Designing a minibinder against RNA polymerase subunit sigma-24

Our target is RNA polymerase subunit sigma-24 from Flavihumibacter.

Here is its sequence: MNGVTDTYCLHSDKELENEFESLFKTHNQSVYLLALKVTKSHQQACDIMQDVFVKLWEMHPQWGEIRNFEAWLHRVTRNRLIDFLRKTAADHRLQDKLWNSMEQQDYSADSALDLKDSTAKLQLIVDKLPPQRRLVYQLSRDKGLSYTEIADELSISRHTVKNQLSHALRFLQKKLSLE

And here is the starting binder: SKRSKRLLFRIVRRIVLFLFDVFFIKMVSSGSGDDDAYDAFMEMFDEFAGNDDEVEEKFDRARGGSSGGPADLLLYFFDAYEDQMDRFRERFRR

Co-folded model of the target and the binder:
Amino acid sequence: MNGVTDTYCLHSDKELENEFESLFKTHNQSVYLLALKVTKSHQQACDIMQDVFVKLWEMHPQWGEIRNFEAWLHRVTRNRLIDFLRKTAADHRLQDKLWNSMEQQDYSADSALDLKDSTAKLQLIVDKLPPQRRLVYQLSRDKGLSYTEIADELSISRHTVKNQLSHALRFLQKKLSLE
Amino acid sequence: SKRSKRLLFRIVRRIVLFLFDVFFIKMVSSGSGDDDAYDAFMEMFDEFAGNDDEVEEKFDRARGGSSGGPADLLLYFFDAYEDQMDRFRERFRR
């Protein structure tokens, strides 16, 4: 890249505002959905999304060096989520490891839009599960409970929890593949 | 504390299961898996995600027992996730 001095010349204030708006419109939902999935809070997901896009704006002198804005935004979002988790952990080694592991996941712009549509479809299909199976699935995915914790909560065996989750995933597989 | 450790386990599990779900959605939505691939993925997923309160004990044992803090747990889960994905890729490579 031979354009370090050209970064500021390529972006007038009007051009910067237009490019930021385009990046926001393209990527805001993927950032929000990832933050919502982890935090389980609309307010916290909105705060993280705002922090991510404020950082994007602050980095505008380096936009010419960003080869993939989707990947960059995903990394920044992951870092904010690691900071969220860090409130319960004080180990910087974890922060570096978590970043490296999450960076290996492909969250391209196309994947982010597909993720939102697929997540909405998934929720509609989950709503069609039988009541006990749906509750087991939701305790696993929304509350992060282990098999033992779910078994205790619902007064069923771990074997039954495992079977309910397996059947739920099979049902999701079949319903999603009909498309 | 023990309560704080449990909450961290639940948060980490949600993140790791989210990553599994993203992969699952991409696999099913692309239509690229056959029944054997879906069965292998479900078996792999169950082995990892079904790791319940035993995960805490296994984690403590693997790390030598003295530093079983939340940070080491997250590293354990991410390593296990990458191991499961490597095994899945190995099983279905031609």

Every statement about binding here rests on an assessment of predicted structures, so both structures and outcomes are computed rather than measured.

With Arg10→Ile/Lys26→Gln/Asp35→Lys, the binder is predicted to bind the target much less tightly. In the parent sequence, Arg10 lies against the target's Gly144 and Leu145 and forms a salt bridge with its Glu149, while the other two residues make no stable contact. Isoleucine cannot keep that bridge, a plausible cost, although this candidate has no reliable modelled pose.

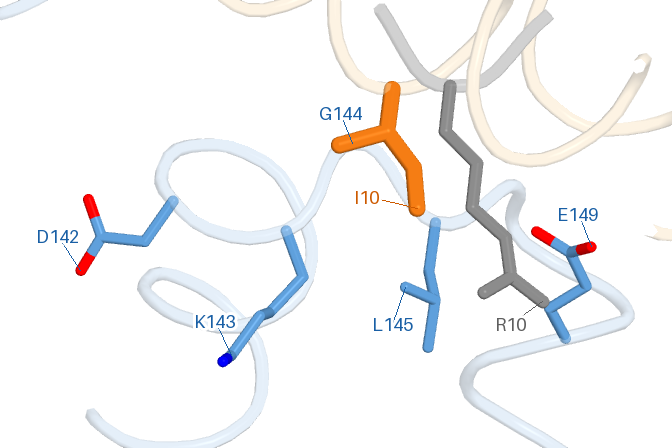
Arg10→Ile is overlaid on the parent pose near target Gly144, Leu145 and Glu149, with the old side chain gray, the new one orange and target residues blue. Only one of the repeated predictions is pictured each time, with dashes for its possible hydrogen bonds; some don't hold up in repeat predictions, and the text doesn't count them.

If we make Ile25→Asp/Asp72→Leu, the binder is expected to bind far less strongly. Ile25 only grazes the target's Leu115, Ser118, Thr119 and Leu122, and Asp72 has no regular partner. A charge beside those leucines may be unwelcome, but the new placement is too uncertain to tell.

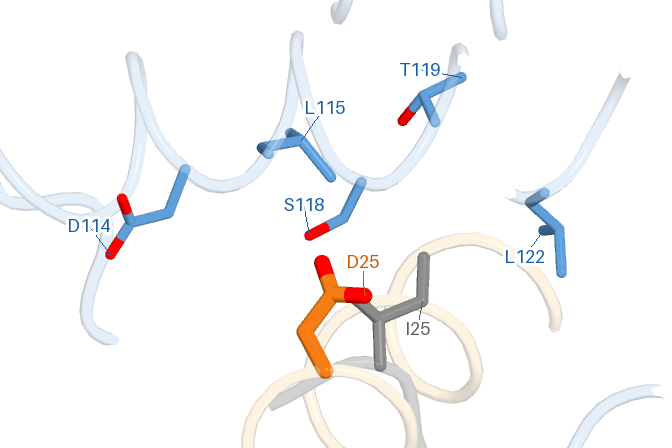
Ile25→Asp is overlaid on the parent pose near target Leu115, Ser118 and Leu122.

The predicted outcome of Arg13→Ser/Asp35→Asn is a large loss of binding. The binder's Arg13 hydrogen-bonds to the backbone of target Gly144 and pairs with target Glu149. We get no dependable pose afterward, but a short, neutral serine seems unlikely to do both jobs.

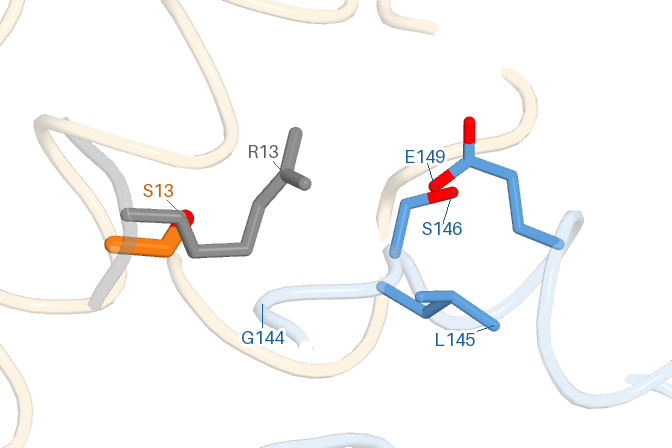
Arg13→Ser is overlaid on the parent pose beside target Gly144 and Glu149.

With Leu17→Asn/Lys26→Glu/Gly50→Ser, the modelled binder holds the target less tightly. Leu17 rests against target Arg141, and the backbone of Gly50 hydrogen-bonds to target Arg158. Polar asparagine may suit the hydrocarbon stem of Arg141 less well than leucine does, though the candidate's position is unresolved.

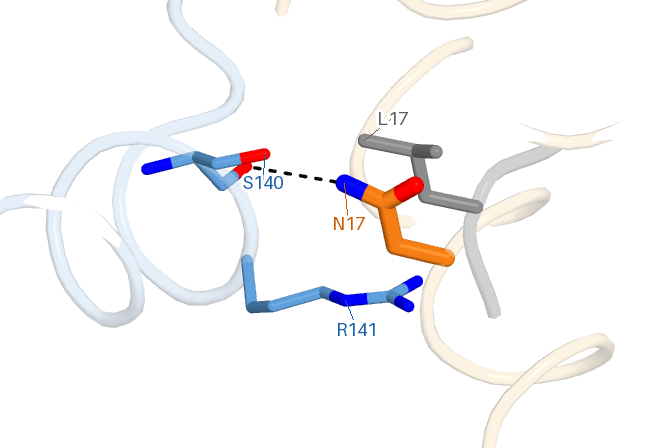
Leu17→Asn is shown with target Ser140 and Arg141.

If we introduce Arg13→Leu/Asp39→Glu/Tyr81→His, predicted binding is much weaker, and no trustworthy pose emerges. Leucine, like serine, lacks the charge that ties Arg13 to target Glu149, so we begin to suspect that arginine matters. But lengthening Asp39 could also disturb its salt bridge with target Arg170.

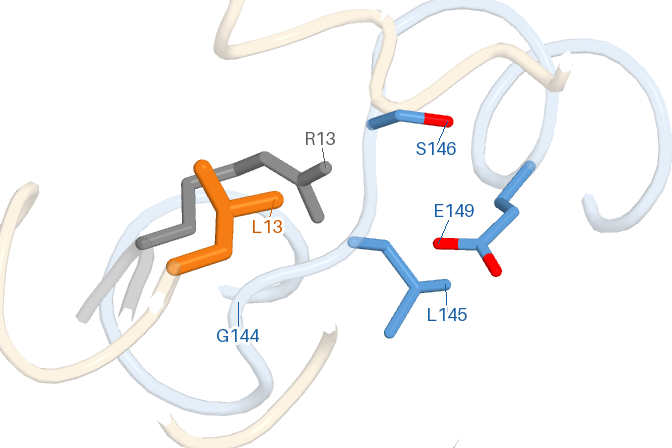
Arg13→Leu is overlaid on the parent pose by target Gly144, Ser146 and Glu149.

The computed outcome of Asp52→Ile/Leu75→Glu/Tyr81→Asp is a loss of binding. Of these three, only Asp52 has a steady partner in the parent sequence, the target's Ser146. The candidate cannot be placed with confidence, and the contacts offer little explanation.

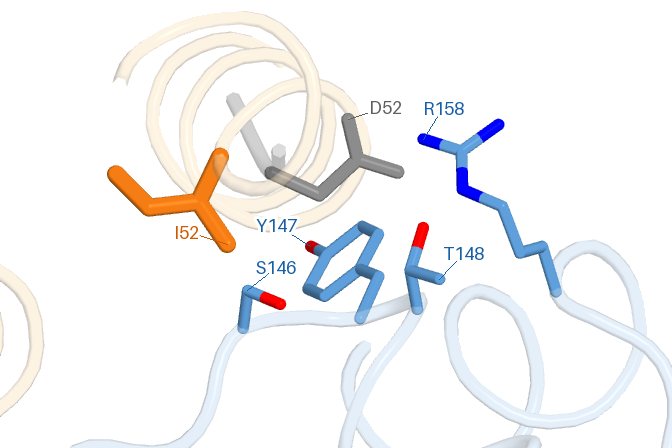
Asp52→Ile is overlaid on the parent pose near target Ser146, Tyr147 and Arg158.

With Ile11→Gln/Met42→Val, the binder is predicted to bind much more tightly. Ile11 has no stable contact, whereas Gln11 lies against target Trp99, and Val42 keeps methionine's contact with target Leu169. The whole binder shifts, bringing its Ile15 and Pro70 onto Trp99 too, and its Leu19 onto target His74. Covering that broad tryptophan ring plausibly drives the gain, though we cannot credit either mutation alone. This candidate becomes the parent sequence.

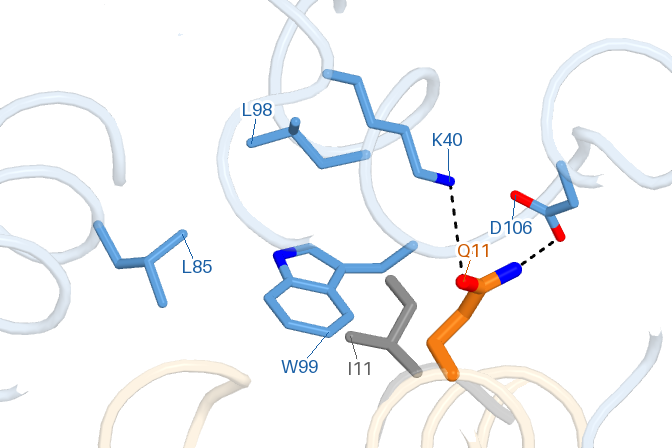
Ile11→Gln is shown with target Lys40, Leu98 and Trp99.

If we make Leu8→Met/Phe24→Tyr/Ala49→Met, the binder is expected to bind far less strongly. Leu8 sits against target Trp99, which Met8 merely brushes. The ring at position 24 stays on target Gln173 but trades Leu172 for Leu169, while position 49 remains on target Tyr147. Looser packing around the tryptophan may be part of the cost.

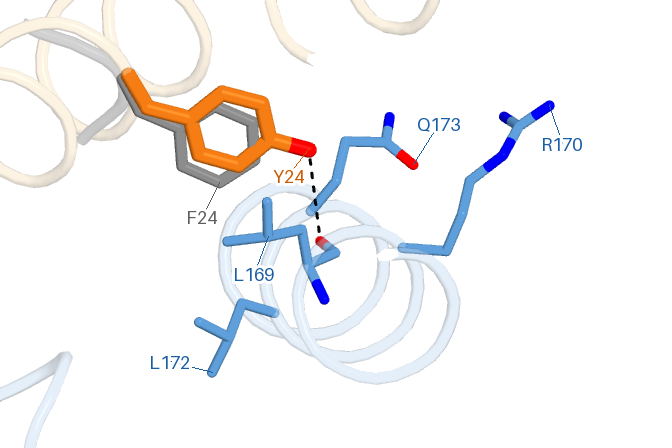
Phe24→Tyr is shown with target Leu169, Leu172 and Gln173.

The predicted outcome of Leu17→Val/Phe45→Ser/Asp86→Glu is a large loss. Val17 still touches target Arg141, but Ser45 gives up the phenyl ring's contacts with target Arg141 and Leu169. Glu86, despite keeping its charge, loses aspartate's salt bridge to target Arg75. Either loss could matter.

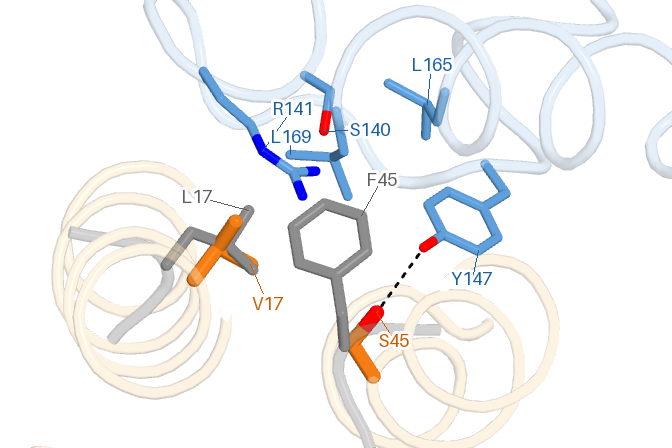
Phe45→Ser and Leu17→Val are shown with target Arg141, Tyr147 and Leu169.

With Asp21→Asn/Leu74→Ile/Glu82→Tyr, the modelled binder holds on much less tightly and has no reliable placement. In the parent sequence, Asp21 pairs with target Arg141, Leu74 nestles against target Val38 and Ile82, and Glu82 bonds to target His74, Arg75 and Arg78. Removing acids that face arginines is a likely source of the damage.

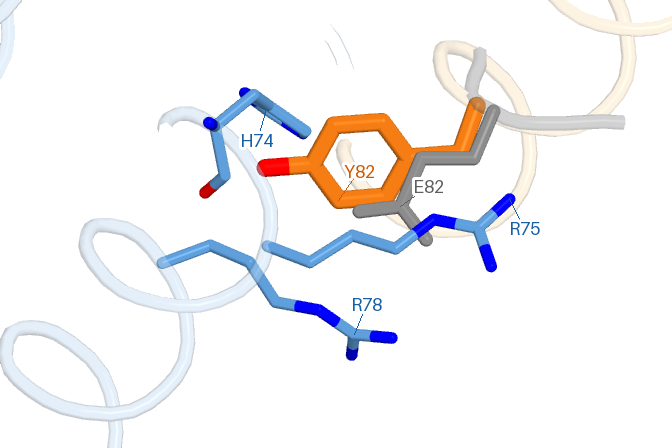
Glu82→Tyr is overlaid on the parent pose beside target His74, Arg75 and Arg78.

If we introduce Asp21→Met/Ala71→Asp/Phe78→His, predicted binding is far weaker. Met21 touches target Leu122 in place of the bridge to Arg141. Phe78 sits among the target's Leu34, His74, Arg78 and Ile82, whereas His78 meets its Val38 and Leu85. Asp71 gains a salt bridge to target Arg86, but the binder shifts and its Leu8 and Gln11 leave target Trp99. The new contacts apparently cannot repay the lost ones.

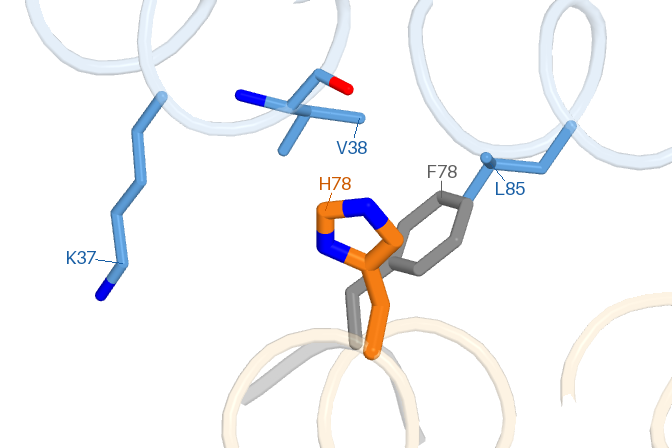
Phe78→His is shown near target Val38 and Leu85, with the parent binder overlaid on the new pose.

The computed outcome of Arg14→Lys/Tyr38→Glu/Asp79→Ala is a large loss, with the pose left uncertain. Arg14 hydrogen-bonds to the backbone of target Asp142, Tyr38 leans on target Gln173, and Asp79 pairs with target Arg78. Alanine cannot form that salt bridge, glutamate offers no ring, and lysine may not reproduce arginine's geometry, so all three are suspects.

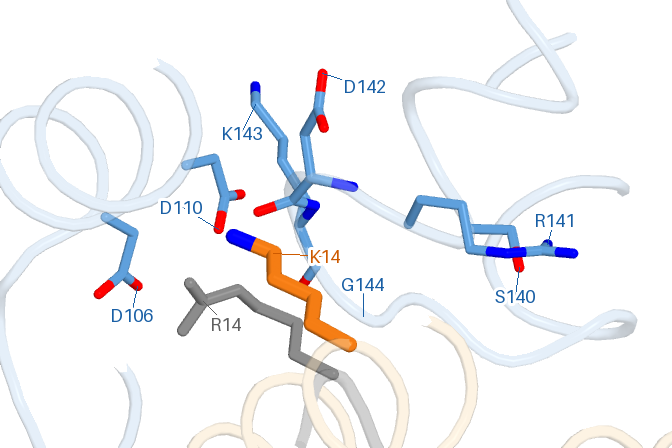
Arg14→Lys is overlaid on the parent pose near target Asp142, Lys143 and Gly144.

With Ala49→Gln/Leu75→Asp, the binder is predicted to bind much less tightly. Gln49 stays on target Tyr147 and adds a backbone hydrogen bond, but Asp75 loses leucine's contact with target Ile82. The binder moves, taking its Leu8 and Ile15 off target Trp99. A charge facing that isoleucine may be responsible, or perhaps the extra bulk at position 49.

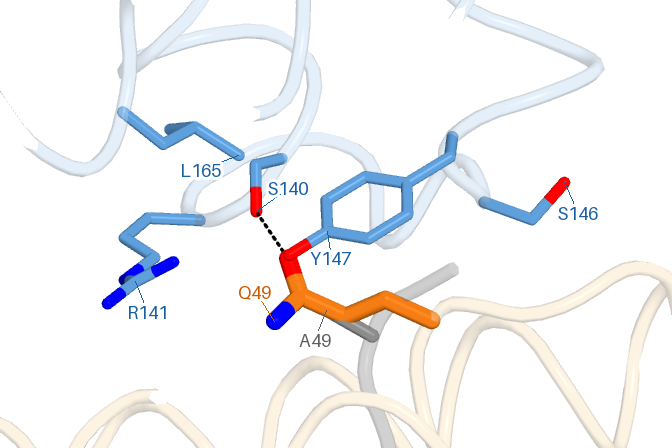
Ala49→Gln is shown near target Ser146 and Tyr147, with the parent binder overlaid on the new pose.

If we make Ala49→Leu/Phe78→Met, the binder is expected to bind far less strongly. Leu49 only skims target Tyr147, and Met78 keeps none of the ring's contacts with target Leu34, His74, Arg78 and Ile82. The pose shifts again. Both replacements are hydrophobic, which suggests that shape matters at one or both sites.

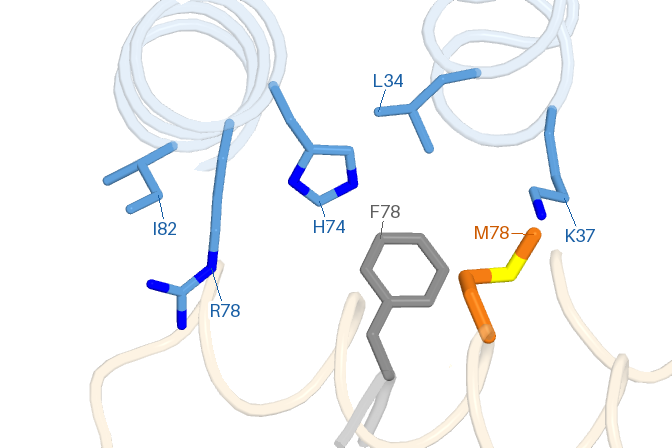
Phe78→Met is shown with target Leu34, His74, Arg78 and Ile82.

The predicted outcome of Val22→Gln/Gly33→Met/Tyr38→Phe is an improvement in binding. Phe38 keeps tyrosine's contact with target Gln173 and adds Leu169 and Arg170, perhaps because a ring without the hydroxyl suits their hydrocarbon surfaces. Position 33 gains a backbone hydrogen bond to Gln173, while Gln22 has no steady partner. The salt bridge to target Arg170 passes from the binder's Asp39 to its Asp35. We carry all three mutations forward in the parent sequence.

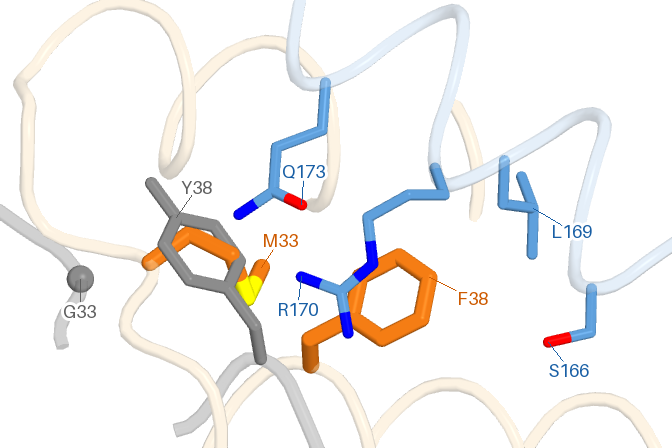
Tyr38→Phe and Gly33→Met are shown with target Leu169, Arg170 and Gln173.

With Asn51→Asp/Tyr81→Phe/Arg89→Met, the modelled binder holds the target about as tightly as before. Asn51 and Arg89 hardly reach the target, and Tyr81 rests on its His74. None of the replacements makes a lasting contact, so these positions seem peripheral. We keep the parent sequence.

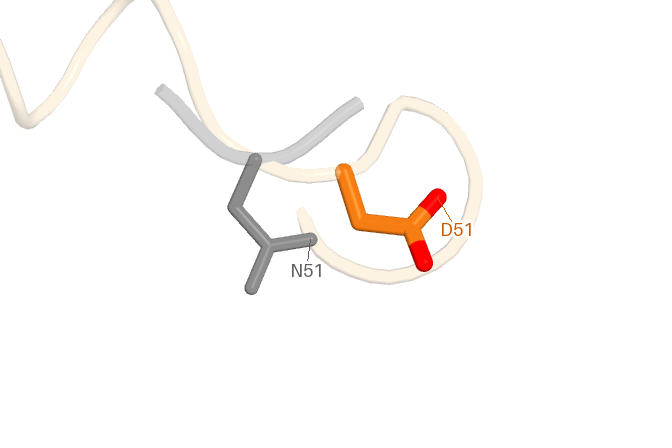
Asn51→Asp is shown with no target residue near enough to draw.

If we introduce Phe45→Gln/Ser67→Pro/Gly68→Gln, the binder is expected to bind more strongly. Gln45 exchanges the ring's packing against target Arg141 and Leu169 for a hydrogen bond to Arg141, and the binder's Gly50 gains a backbone hydrogen bond with target Tyr147. Glutamine may have the reach that serine lacks here. Pro67 and Gln68 make no stable target contact, but could help by stiffening their loop. This candidate becomes the parent sequence.

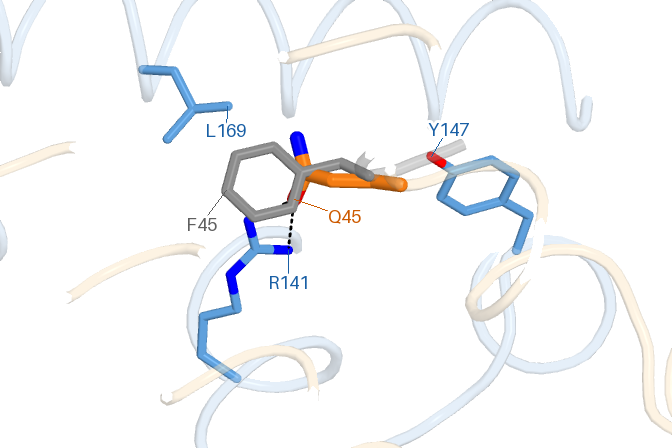
Phe45→Gln is shown with target Arg141, Tyr147 and Leu169.

The computed outcome of Arg14→Ile/Lys26→Gln/Ala71→Val is a loss of binding. Ile14 avoids arginine's closeness to the target's positive Lys37 and Lys40, but forfeits a hydrogen bond to the Lys37 backbone. Gln26 still touches target Glu70, without lysine's salt bridge. Val71 adds contact with target Ala89, while the binder's Leu8 leaves target Trp99. The losses seem to outweigh the new packing, and the parent sequence stays.

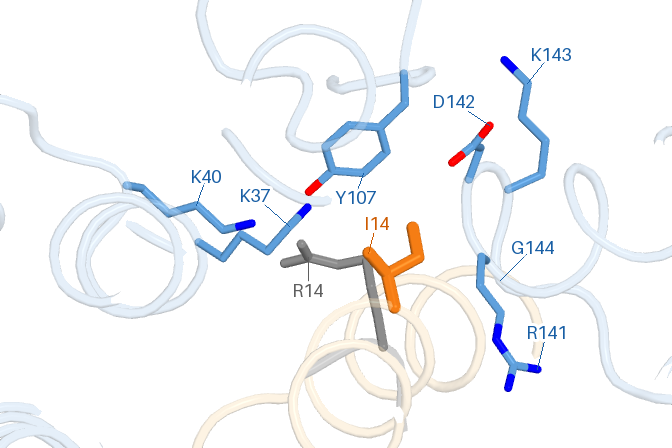
Arg14→Ile is shown with target Lys37, Lys40 and Asp142.

The best design, then, carries Ile11→Gln/Val22→Gln/Gly33→Met/Tyr38→Phe/Met42→Val/Phe45→Gln/Ser67→Pro/Gly68→Gln. It is predicted to bind far better than the starting binder, with a confidently modelled interface.

Here is its sequence: SKRSKRLLFRQVRRIVLFLFDQFFIKMVSSGSMDDDAFDAFVEMQDEFAGNDDEVEEKFDRARGGSPQGPADLLLYFFDAYEDQMDRFRERFRR

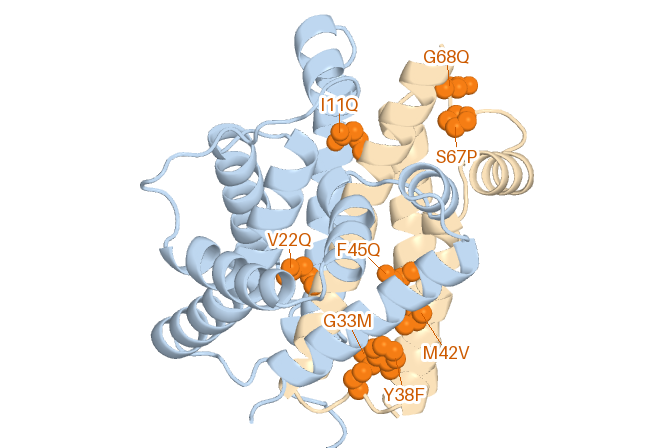
The final complex shows the target in pale blue and the binder in pale orange, with side chains that differ from the start as orange spheres.

So what does this target want? Our mutations come in groups, so the lessons for single positions are inferences. The predictions favor covering target Trp99, here with the binder's Leu8, Gln11, Ile15 and Pro70. They favor hydrophobic side chains at binder positions 74 and 75 and a phenyl ring at 78, all around target Ile82, with another phenyl ring at 38 against target Leu169.

They also favor matched charges: arginines at binder positions 10 and 13 near target Glu149, lysine at 26 for target Glu70, and acids at 21, 35, 79 and 82 facing the target's Arg141, Arg170, Arg78 and Arg75. Around Arg141, the preferred design adds leucine at 17 for packing and glutamine at 45 for a hydrogen bond. What the predictions disfavor is stripping those charges, putting acids at binder positions 25 or 75, shrinking 45 to serine, enlarging Ala49, or replacing Phe78 with histidine or methionine.